# Reading a nanobody interface with a HicA toxin

The target is an addiction module toxin of the HicA family, from bacteria of the candidate phyla. The binder is a nanobody, numbered sequentially along its chain.

Target sequence: MTDDLGWRELINLAGVCWFVIFEGGKHTKVKAKSGKFITTIPRHHKLDRNLVKGIIKQFRLFGCDC

Starting design: QVKLQQSGGGLVQPGGSLRLSCAASESVSENYLMGWYRQAPGNQRELVATIFGRVLEFYADSVKGRFTISRDNAKNTVYLQMNNLEPGDTAVYYCNLRESPRGHEAEDYWGQGTQVTVSS

Modelled complex:
Amino acid sequence: MTDDLGWRELINLAGVCWFVIFEGGKHTKVKAKSGKFITTIPRHHKLDRNLVKGIIKQFRLFGCDC
Amino acid sequence: QVKLQQSGGGLVQPGGSLRLSCAASESVSENYLMGWYRQAPGNQRELVATIFGRVLEFYADSVKGRFTISRDNAKNTVYLQMNNLEPGDTAVYYCNLRESPRGHEAEDYWGQGTQVTVSS
């Protein structure tokens, strides 16, 4: 289910969840509007399924209805 | 400005099924979050289900295994199939769409609401 999600899709998801993104070269940082760090997203078109699951779990922990 | 038109709903007996529809008034970006929320009298609005793109679905624990969210991109429509309905599912159901162009704050759009009543 999550094995087709890459960097682009995850930053779009972070956006619809009102998170803030910061570019860091090879990785994108994701923070809550409060400034709290949520996770990083590697800049690849396709990401490992377990990594994606972990990122989604972090988004949910910070209030994303995803 | 996207407008969401809901349809479906109504009165059904326990164990019955209903299908809700929510059509967007115009094409929307393929990378948006759509979902269903519900609100019973005296309660706060609660999440029912969401779909992001075509692959990421999320369900409230109370509806897992009974409800299915889906979308038809050709019709700009999202559906909620509700099976094995229970009296606790009685609520006004709202469709939600959120989109966030890169670098811009997300915007919410809400449908008008559809009453679902589960009663013998």

The nanobody initially sits against the target's helix around Asn12 and its C-terminal end. In CDR1, Asn31 and Leu33 touch target Asn12 and Val16. In CDR2, Phe52 lies on target Glu9, Asn12 and Leu13. Target Asp65 meets the binder's Tyr37, Leu47, Thr50 and Arg98, while CDR3 runs past target Gly15, Val16 and Trp18.

All structures and binding effects here come from computation, not from experiment. Each candidate adds mutations to the running best and is compared with it.

## 1. F58K

F58K is superior by the score and becomes the running best. In CDR2, Phe58 packs against target Arg60 and Cys66. Lysine keeps the Cys66 contact but brings a positive charge near Arg60, which is normally unfavorable. Binder Val55 also picks up target Met1. These contacts do not clearly explain the gain.

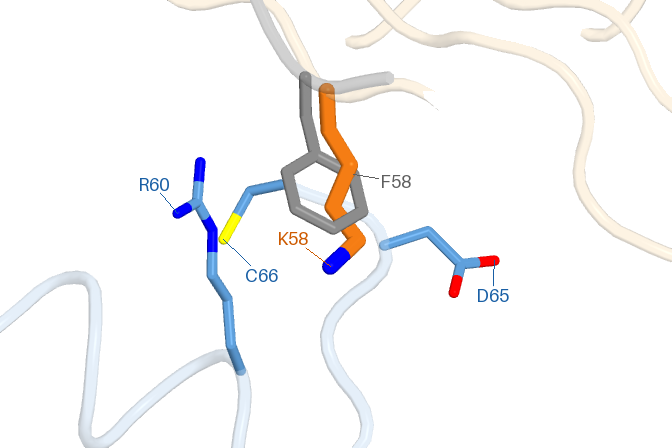
F58K near target Arg60, Asp65 and Cys66, with the old side chain gray, the new one orange and target residues blue. In every panel, a dashed line is a polar contact in that particular model; the discussion ignores those that don't recur across predictions.

## 2. R98Q

With R98Q, the modelled interface deteriorates sharply. Arg98, in CDR3, rests on target Val16 and forms a salt bridge with Asp65. Glutamine touches Trp18 instead. Being shorter and neutral, it cannot replace the charge pairing, which probably accounts for the loss.

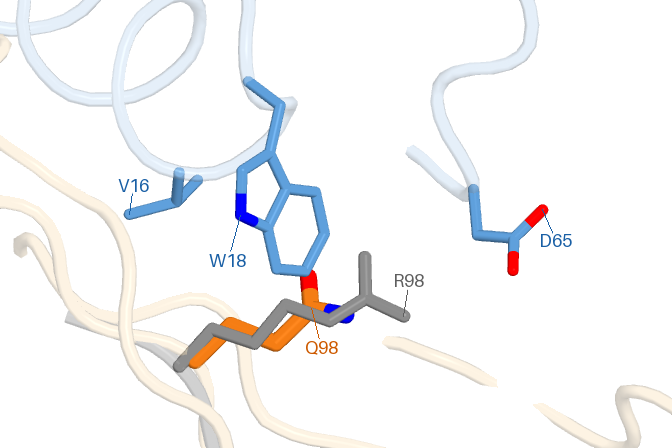
R98Q with target Val16, Trp18 and Asp65.

## 3. L33F, L56V and E105R

L33F, L56V and E105R together are far inferior by the score. In the running best, Leu33 (CDR1) touches target Val16, Leu56 (CDR2) touches target Ile56, and Glu105 (CDR3) pairs with target Lys33. The candidate has no reliable placement, so its contacts cannot be read. Crowding at Val16 or charge reversal opposite Lys33 could contribute, but neither is tested alone.

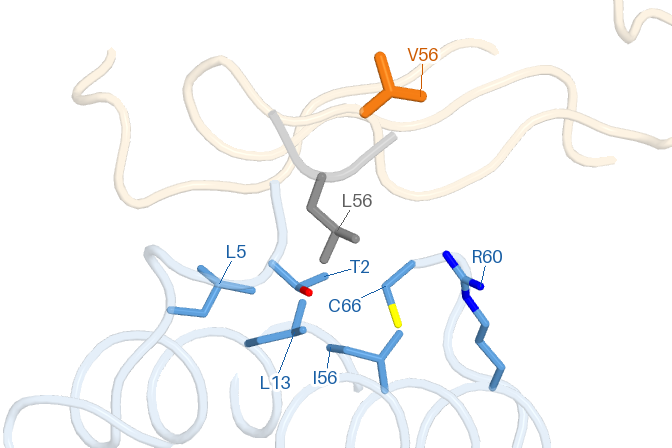
L56V laid onto the earlier design's pose, with target Leu5, Leu13, Ile56 and Arg60.

## 4. N31Y, K58F and E99W

The candidate carrying N31Y, K58F and E99W is expected to be a weaker binder. In CDR1, Tyr31 trades asparagine's hydrogen bond to target Asn12 for one to Glu9, and packs against both. Phe58 returns to target Arg60, while Trp99 in CDR3 only grazes Val16, as glutamate does.

Binder Arg98 gains a hydrogen bond to the target's Val16 backbone, but Tyr37 loses its packing on target Asp65 and Glu105 its salt bridge to target Lys33. Undoing the helpful F58K plausibly explains part of the decline.

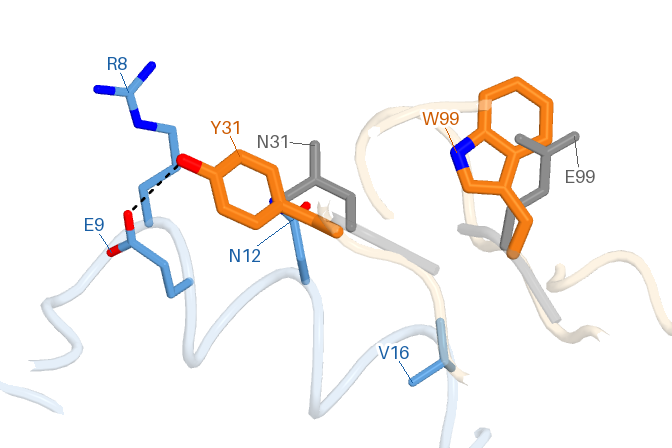
N31Y and E99W with target Arg8, Glu9, Asn12 and Val16.

## 5. L56V, R98S and G103Y

Combining L56V, R98S and G103Y gives a much weaker predicted binder, with no trustworthy pose. Valine shortens the side chain facing target Ile56, and tyrosine replaces a flexible CDR3 glycine that only brushes target Ile21. Serine cannot supply Arg98's salt bridge to target Asp65, a likely contributor given candidate 2.

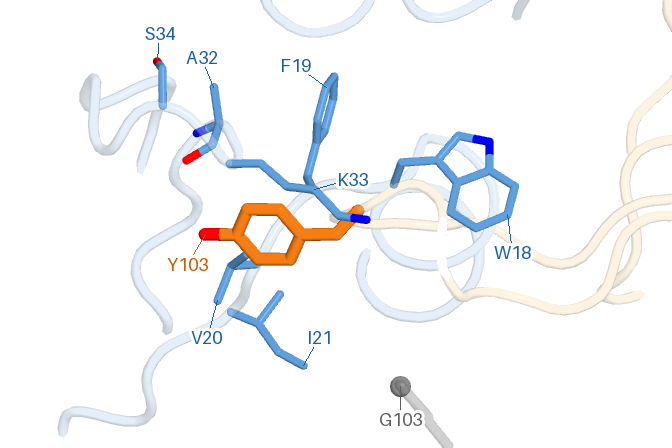
G103Y superimposed on the earlier design's pose, with target Trp18, Val20, Ile21 and Lys33.

## 6. F52A, L56V and K58S

F52A, L56V and K58S make the modelled interface far worse. All shrink CDR2 side chains, which in the running best meet target Glu9, Asn12, Leu13, Ile56 and Cys66. The model finds no dependable way to seat this candidate. Removing Phe52's broad ring from the helix is a plausible cause, though not an isolated one.

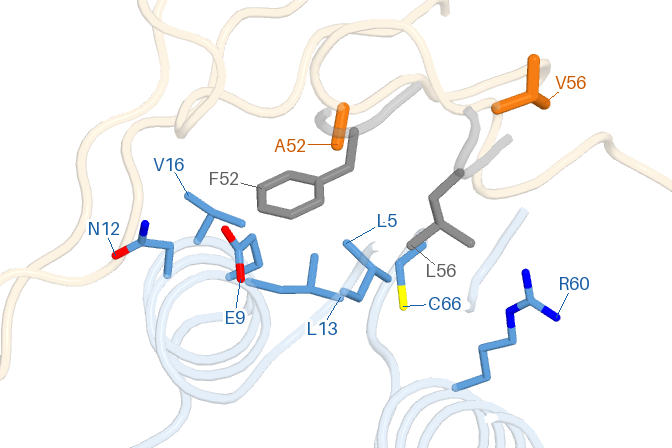
L56V and F52A laid onto the earlier design's pose, with target Glu9, Asn12, Leu13 and Val16.

## 7. R98H

R98H is markedly inferior by the score. Histidine keeps the packing on target Val16 and adds a hydrogen bond to its backbone, but the salt bridge to Asp65 disappears. Every replacement of Arg98 so far removes its long, charged side chain, suggesting that reach and charge matter in this pose.

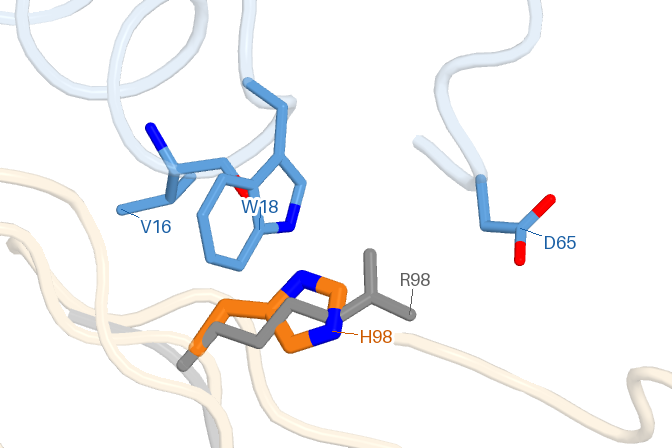
R98H with target Val16, Trp18 and Asp65.

## 8. K58N, P101I and A106P

K58N, P101I and A106P leave the score essentially unchanged, and the running best stays. Asn58 removes the like charge near target Arg60, keeps Cys66 and hydrogen-bonds to the Asp65 backbone. In CDR3, position 101 has no persistent contact either way, while Pro106 adds target Val16 to alanine's contact with Trp18. Extra contacts do not guarantee a better prediction.

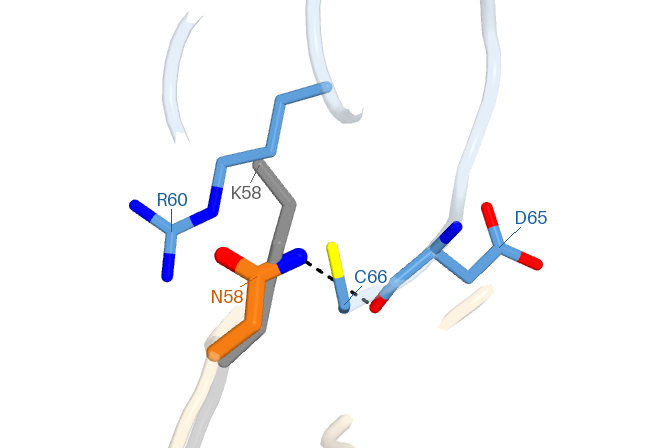
K58N with target Arg60, Asp65 and Cys66.

## 9. T50N, F52P and R102G

With T50N, F52P and R102G, predicted binding is much weaker, and the pose becomes uncertain. In the running best, Thr50 (CDR2) hydrogen-bonds to the target's Asp65 backbone, Phe52 covers the helix, and Arg102 (CDR3) scarcely reaches target Asn12. Proline removes the aromatic ring and may distort CDR2, but the blame cannot be divided.

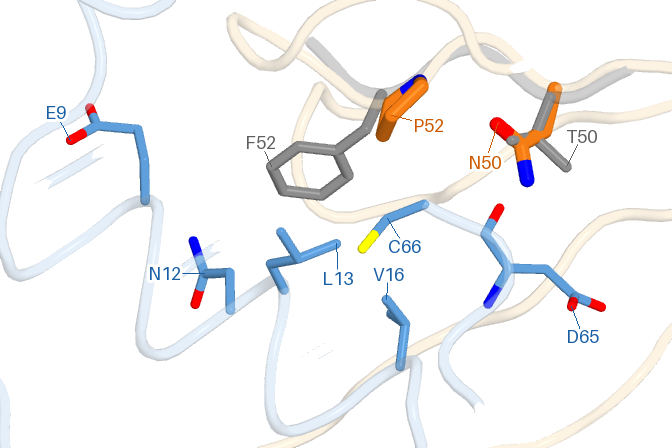
F52P and T50N superimposed on the earlier design's pose, with target Glu9, Asn12, Leu13 and Asp65.

## 10. F52I

F52I alone causes a large deterioration of the modelled interface. Phenylalanine spans target Glu9, Asn12 and Leu13, whereas isoleucine reaches only Leu13. Binder Leu33 gains target Cys66, and Val55 moves from target Met1 to Asp3, without making up the loss. Hydrophobicity seems insufficient here: the helix appears to need a broad, flat side chain, consistent with the alanine and proline candidates.

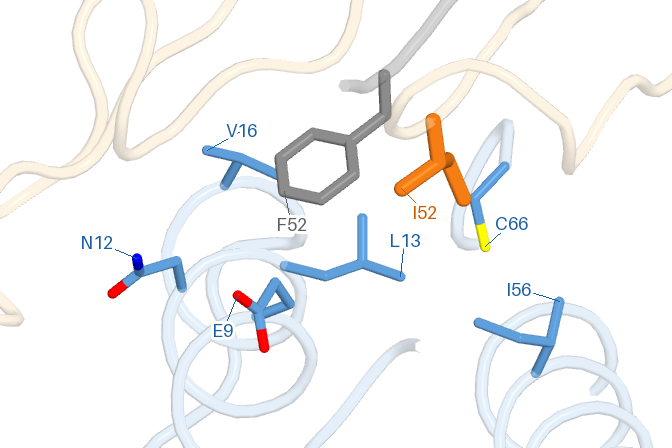
F52I with target Glu9, Asn12, Leu13 and Val16.

## 11. V55F, E57F and A106I

V55F, E57F and A106I yield a candidate that is inferior by the score. In CDR2, Phe55 touches target Met1 just as valine does, and Phe57 turns a marginal contact into a backbone hydrogen bond with target Arg60. Ile106 spreads from target Trp18 onto Gly15 and Val16, while binder Ser100 loses those same residues and Glu105 loses target Lys33. The bulkier isoleucine may be displacing its CDR3 neighbors.

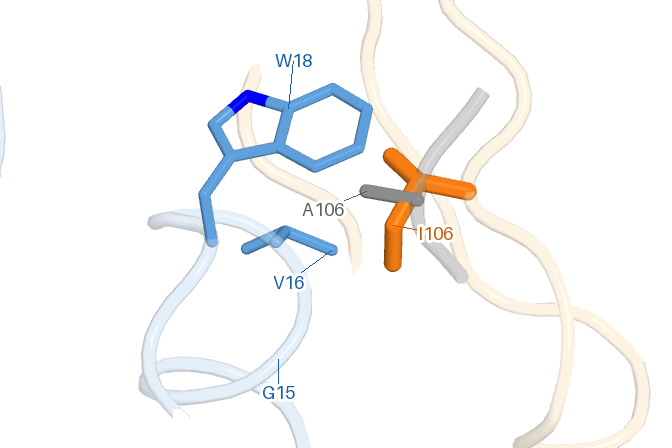
A106I with target Gly15, Val16 and Trp18.

## 12. V55Y

V55Y is expected to be a stronger binder and becomes the running best. Valine touches only target Met1, at the chain's tip. Tyrosine instead lies against Asp4, Leu5 and Glu9, and binder Leu56 gains target Cys66. A ring with a polar hydroxyl probably suits this mixed greasy and acidic surface. Phenylalanine, in candidate 11, stays at Met1, although its accompanying mutations blur the comparison.

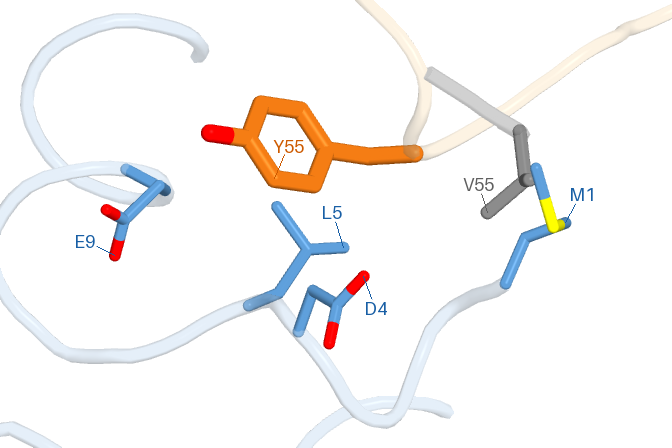
V55Y with target Met1, Asp4, Leu5 and Glu9.

## 13. N31G, L56V and E99T

The modelled interface improves with N31G, L56V and E99T, and all are carried forward. Gly31 gives up asparagine's hydrogen bond to target Asn12, but Thr99 forms one, where glutamate barely reaches Val16. Val56 keeps target Ile56 and releases Cys66.

The pose also shifts. Binder Leu33 gains target Leu13 and Cys66, and Phe52 gains Glu9, while framework Tyr37 and Leu47 leave target Asp65. The smaller side chains may let the binder settle differently, though no single mutation can take credit. L56V, present in earlier poorly scoring candidates, is evidently tolerated in this combination.

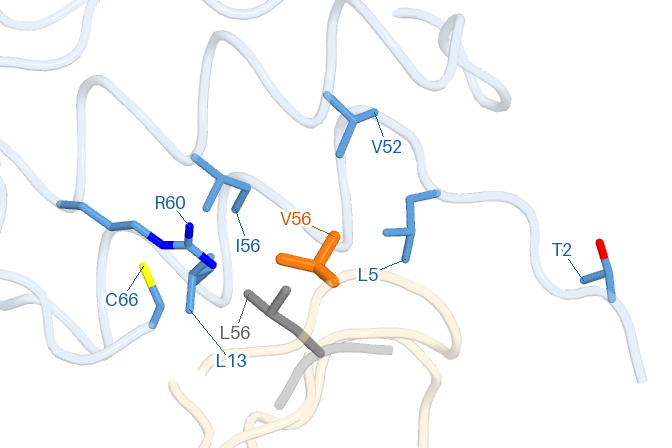
L56V with target Leu5, Leu13, Val52, Ile56 and Cys66.

## 14. G31N, Y55T and K58N

G31N, Y55T and K58N produce a far weaker predicted binder. In the shifted pose, Tyr55 packs against target Leu5, Arg49, Val52 and Lys53, whereas threonine merely skims Thr2 and Asp3. Asn31 touches target Asn12, and Asn58 exchanges lysine's salt bridge to target Asp65 for packing on Arg60.

Binder Leu47 regains target Asp65, but Phe52 loses target Leu10 and Ile56. Losing the tyrosine's broad contact is a likely, though unproven, cause.

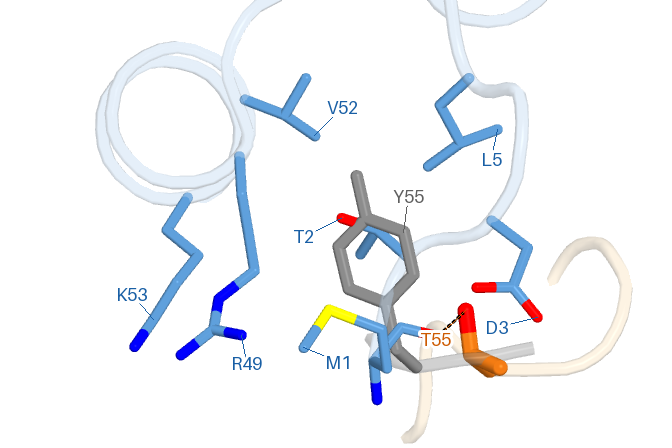
Y55T with target Thr2, Asp3, Leu5, Arg49, Val52 and Lys53.

## 15. E30N, R54S and K58N

E30N, R54S and K58N are together superior by the score and enter the running best. Glu30, in CDR1, hovers beside the target's acidic N-terminal stretch. Neutral Asn30 hydrogen-bonds to the backbone of Thr2 and Asp4 and packs on Leu5, probably with less repulsion. In CDR2, Ser54 replaces arginine's packing on target Asp3 with a hydrogen bond.

Asn58 keeps target Cys66 but forfeits the Asp65 salt bridge, and binder Ala106 leaves target Trp18. The new hydrogen bonds may outweigh these losses.

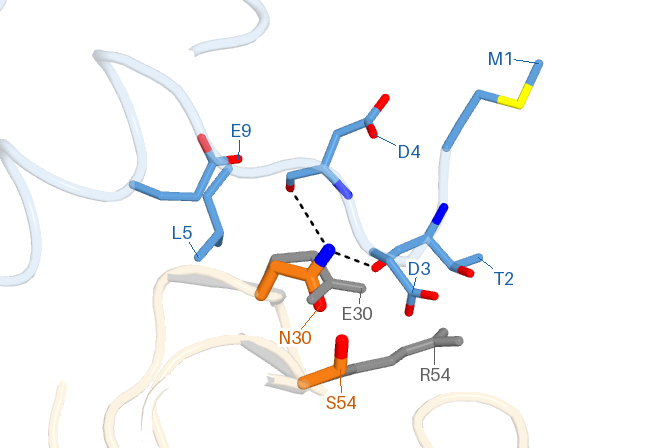
E30N and R54S with target Thr2, Asp3, Asp4, Leu5 and Glu9.

## 16. T99W

T99W makes no appreciable difference to the score and is not kept. Tryptophan packs against target Asn12 in place of threonine's hydrogen bond. Binder Asn58 gains target Arg60, while Phe52 loses target Leu10. These exchanges appear to cancel.

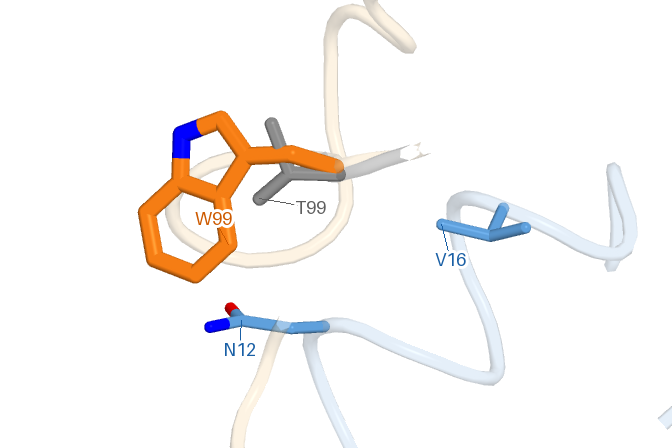
T99W with target Asn12 and Val16.

## The final design

Candidate 15 is the overall best, carrying E30N, N31G, R54S, V55Y, L56V, F58N and E99T. It is expected to be a much stronger binder than the starting design, and its interface is predicted with confidence.

Final sequence: QVKLQQSGGGLVQPGGSLRLSCAASESVSNGYLMGWYRQAPGNQRELVATIFGSYVENYADSVKGRFTISRDNAKNTVYLQMNNLEPGDTAVYYCNLRTSPRGHEAEDYWGQGTQVTVSS

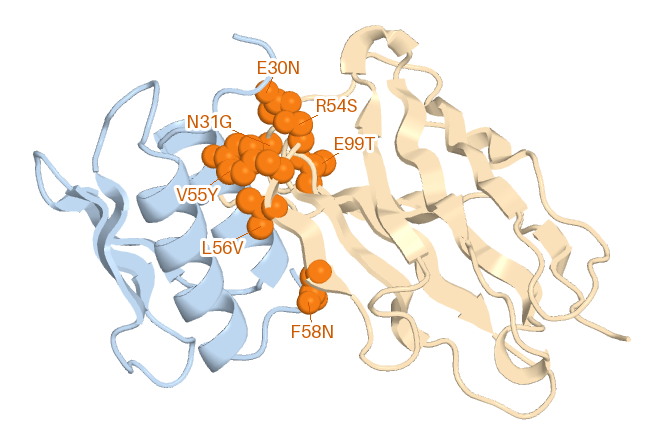
The whole final complex, with the target pale blue, the binder pale orange and side chains that differ from the start as orange spheres.

## What this target wants

The predictions favor an aromatic CDR2 against the target's helices. Phe52 covers target Leu5, Glu9, Leu10, Leu13 and Ile56, while Tyr55 meets Leu5, Arg49, Val52 and Lys53. Aliphatic Leu33 and Val56 fill in beside them, against target Leu13, Val16 and Ile56.

Around this core, the favored design uses small, neutral hydrogen-bonding residues: Asn30 and Ser54 at the target's acidic N-terminus, and Thr99 and the Ser100 backbone at target Asn12. Position 99 also tolerates tryptophan, and position 58 accepts lysine or asparagine beside target Cys66.

The predictions argue against shrinking Phe52 or Tyr55, and against replacing Arg98. That arginine was varied only in the earlier pose, however, and in the final model it rests on target Val16 without its salt bridge. Added bulk in CDR3 shows no predicted benefit in the candidates tried.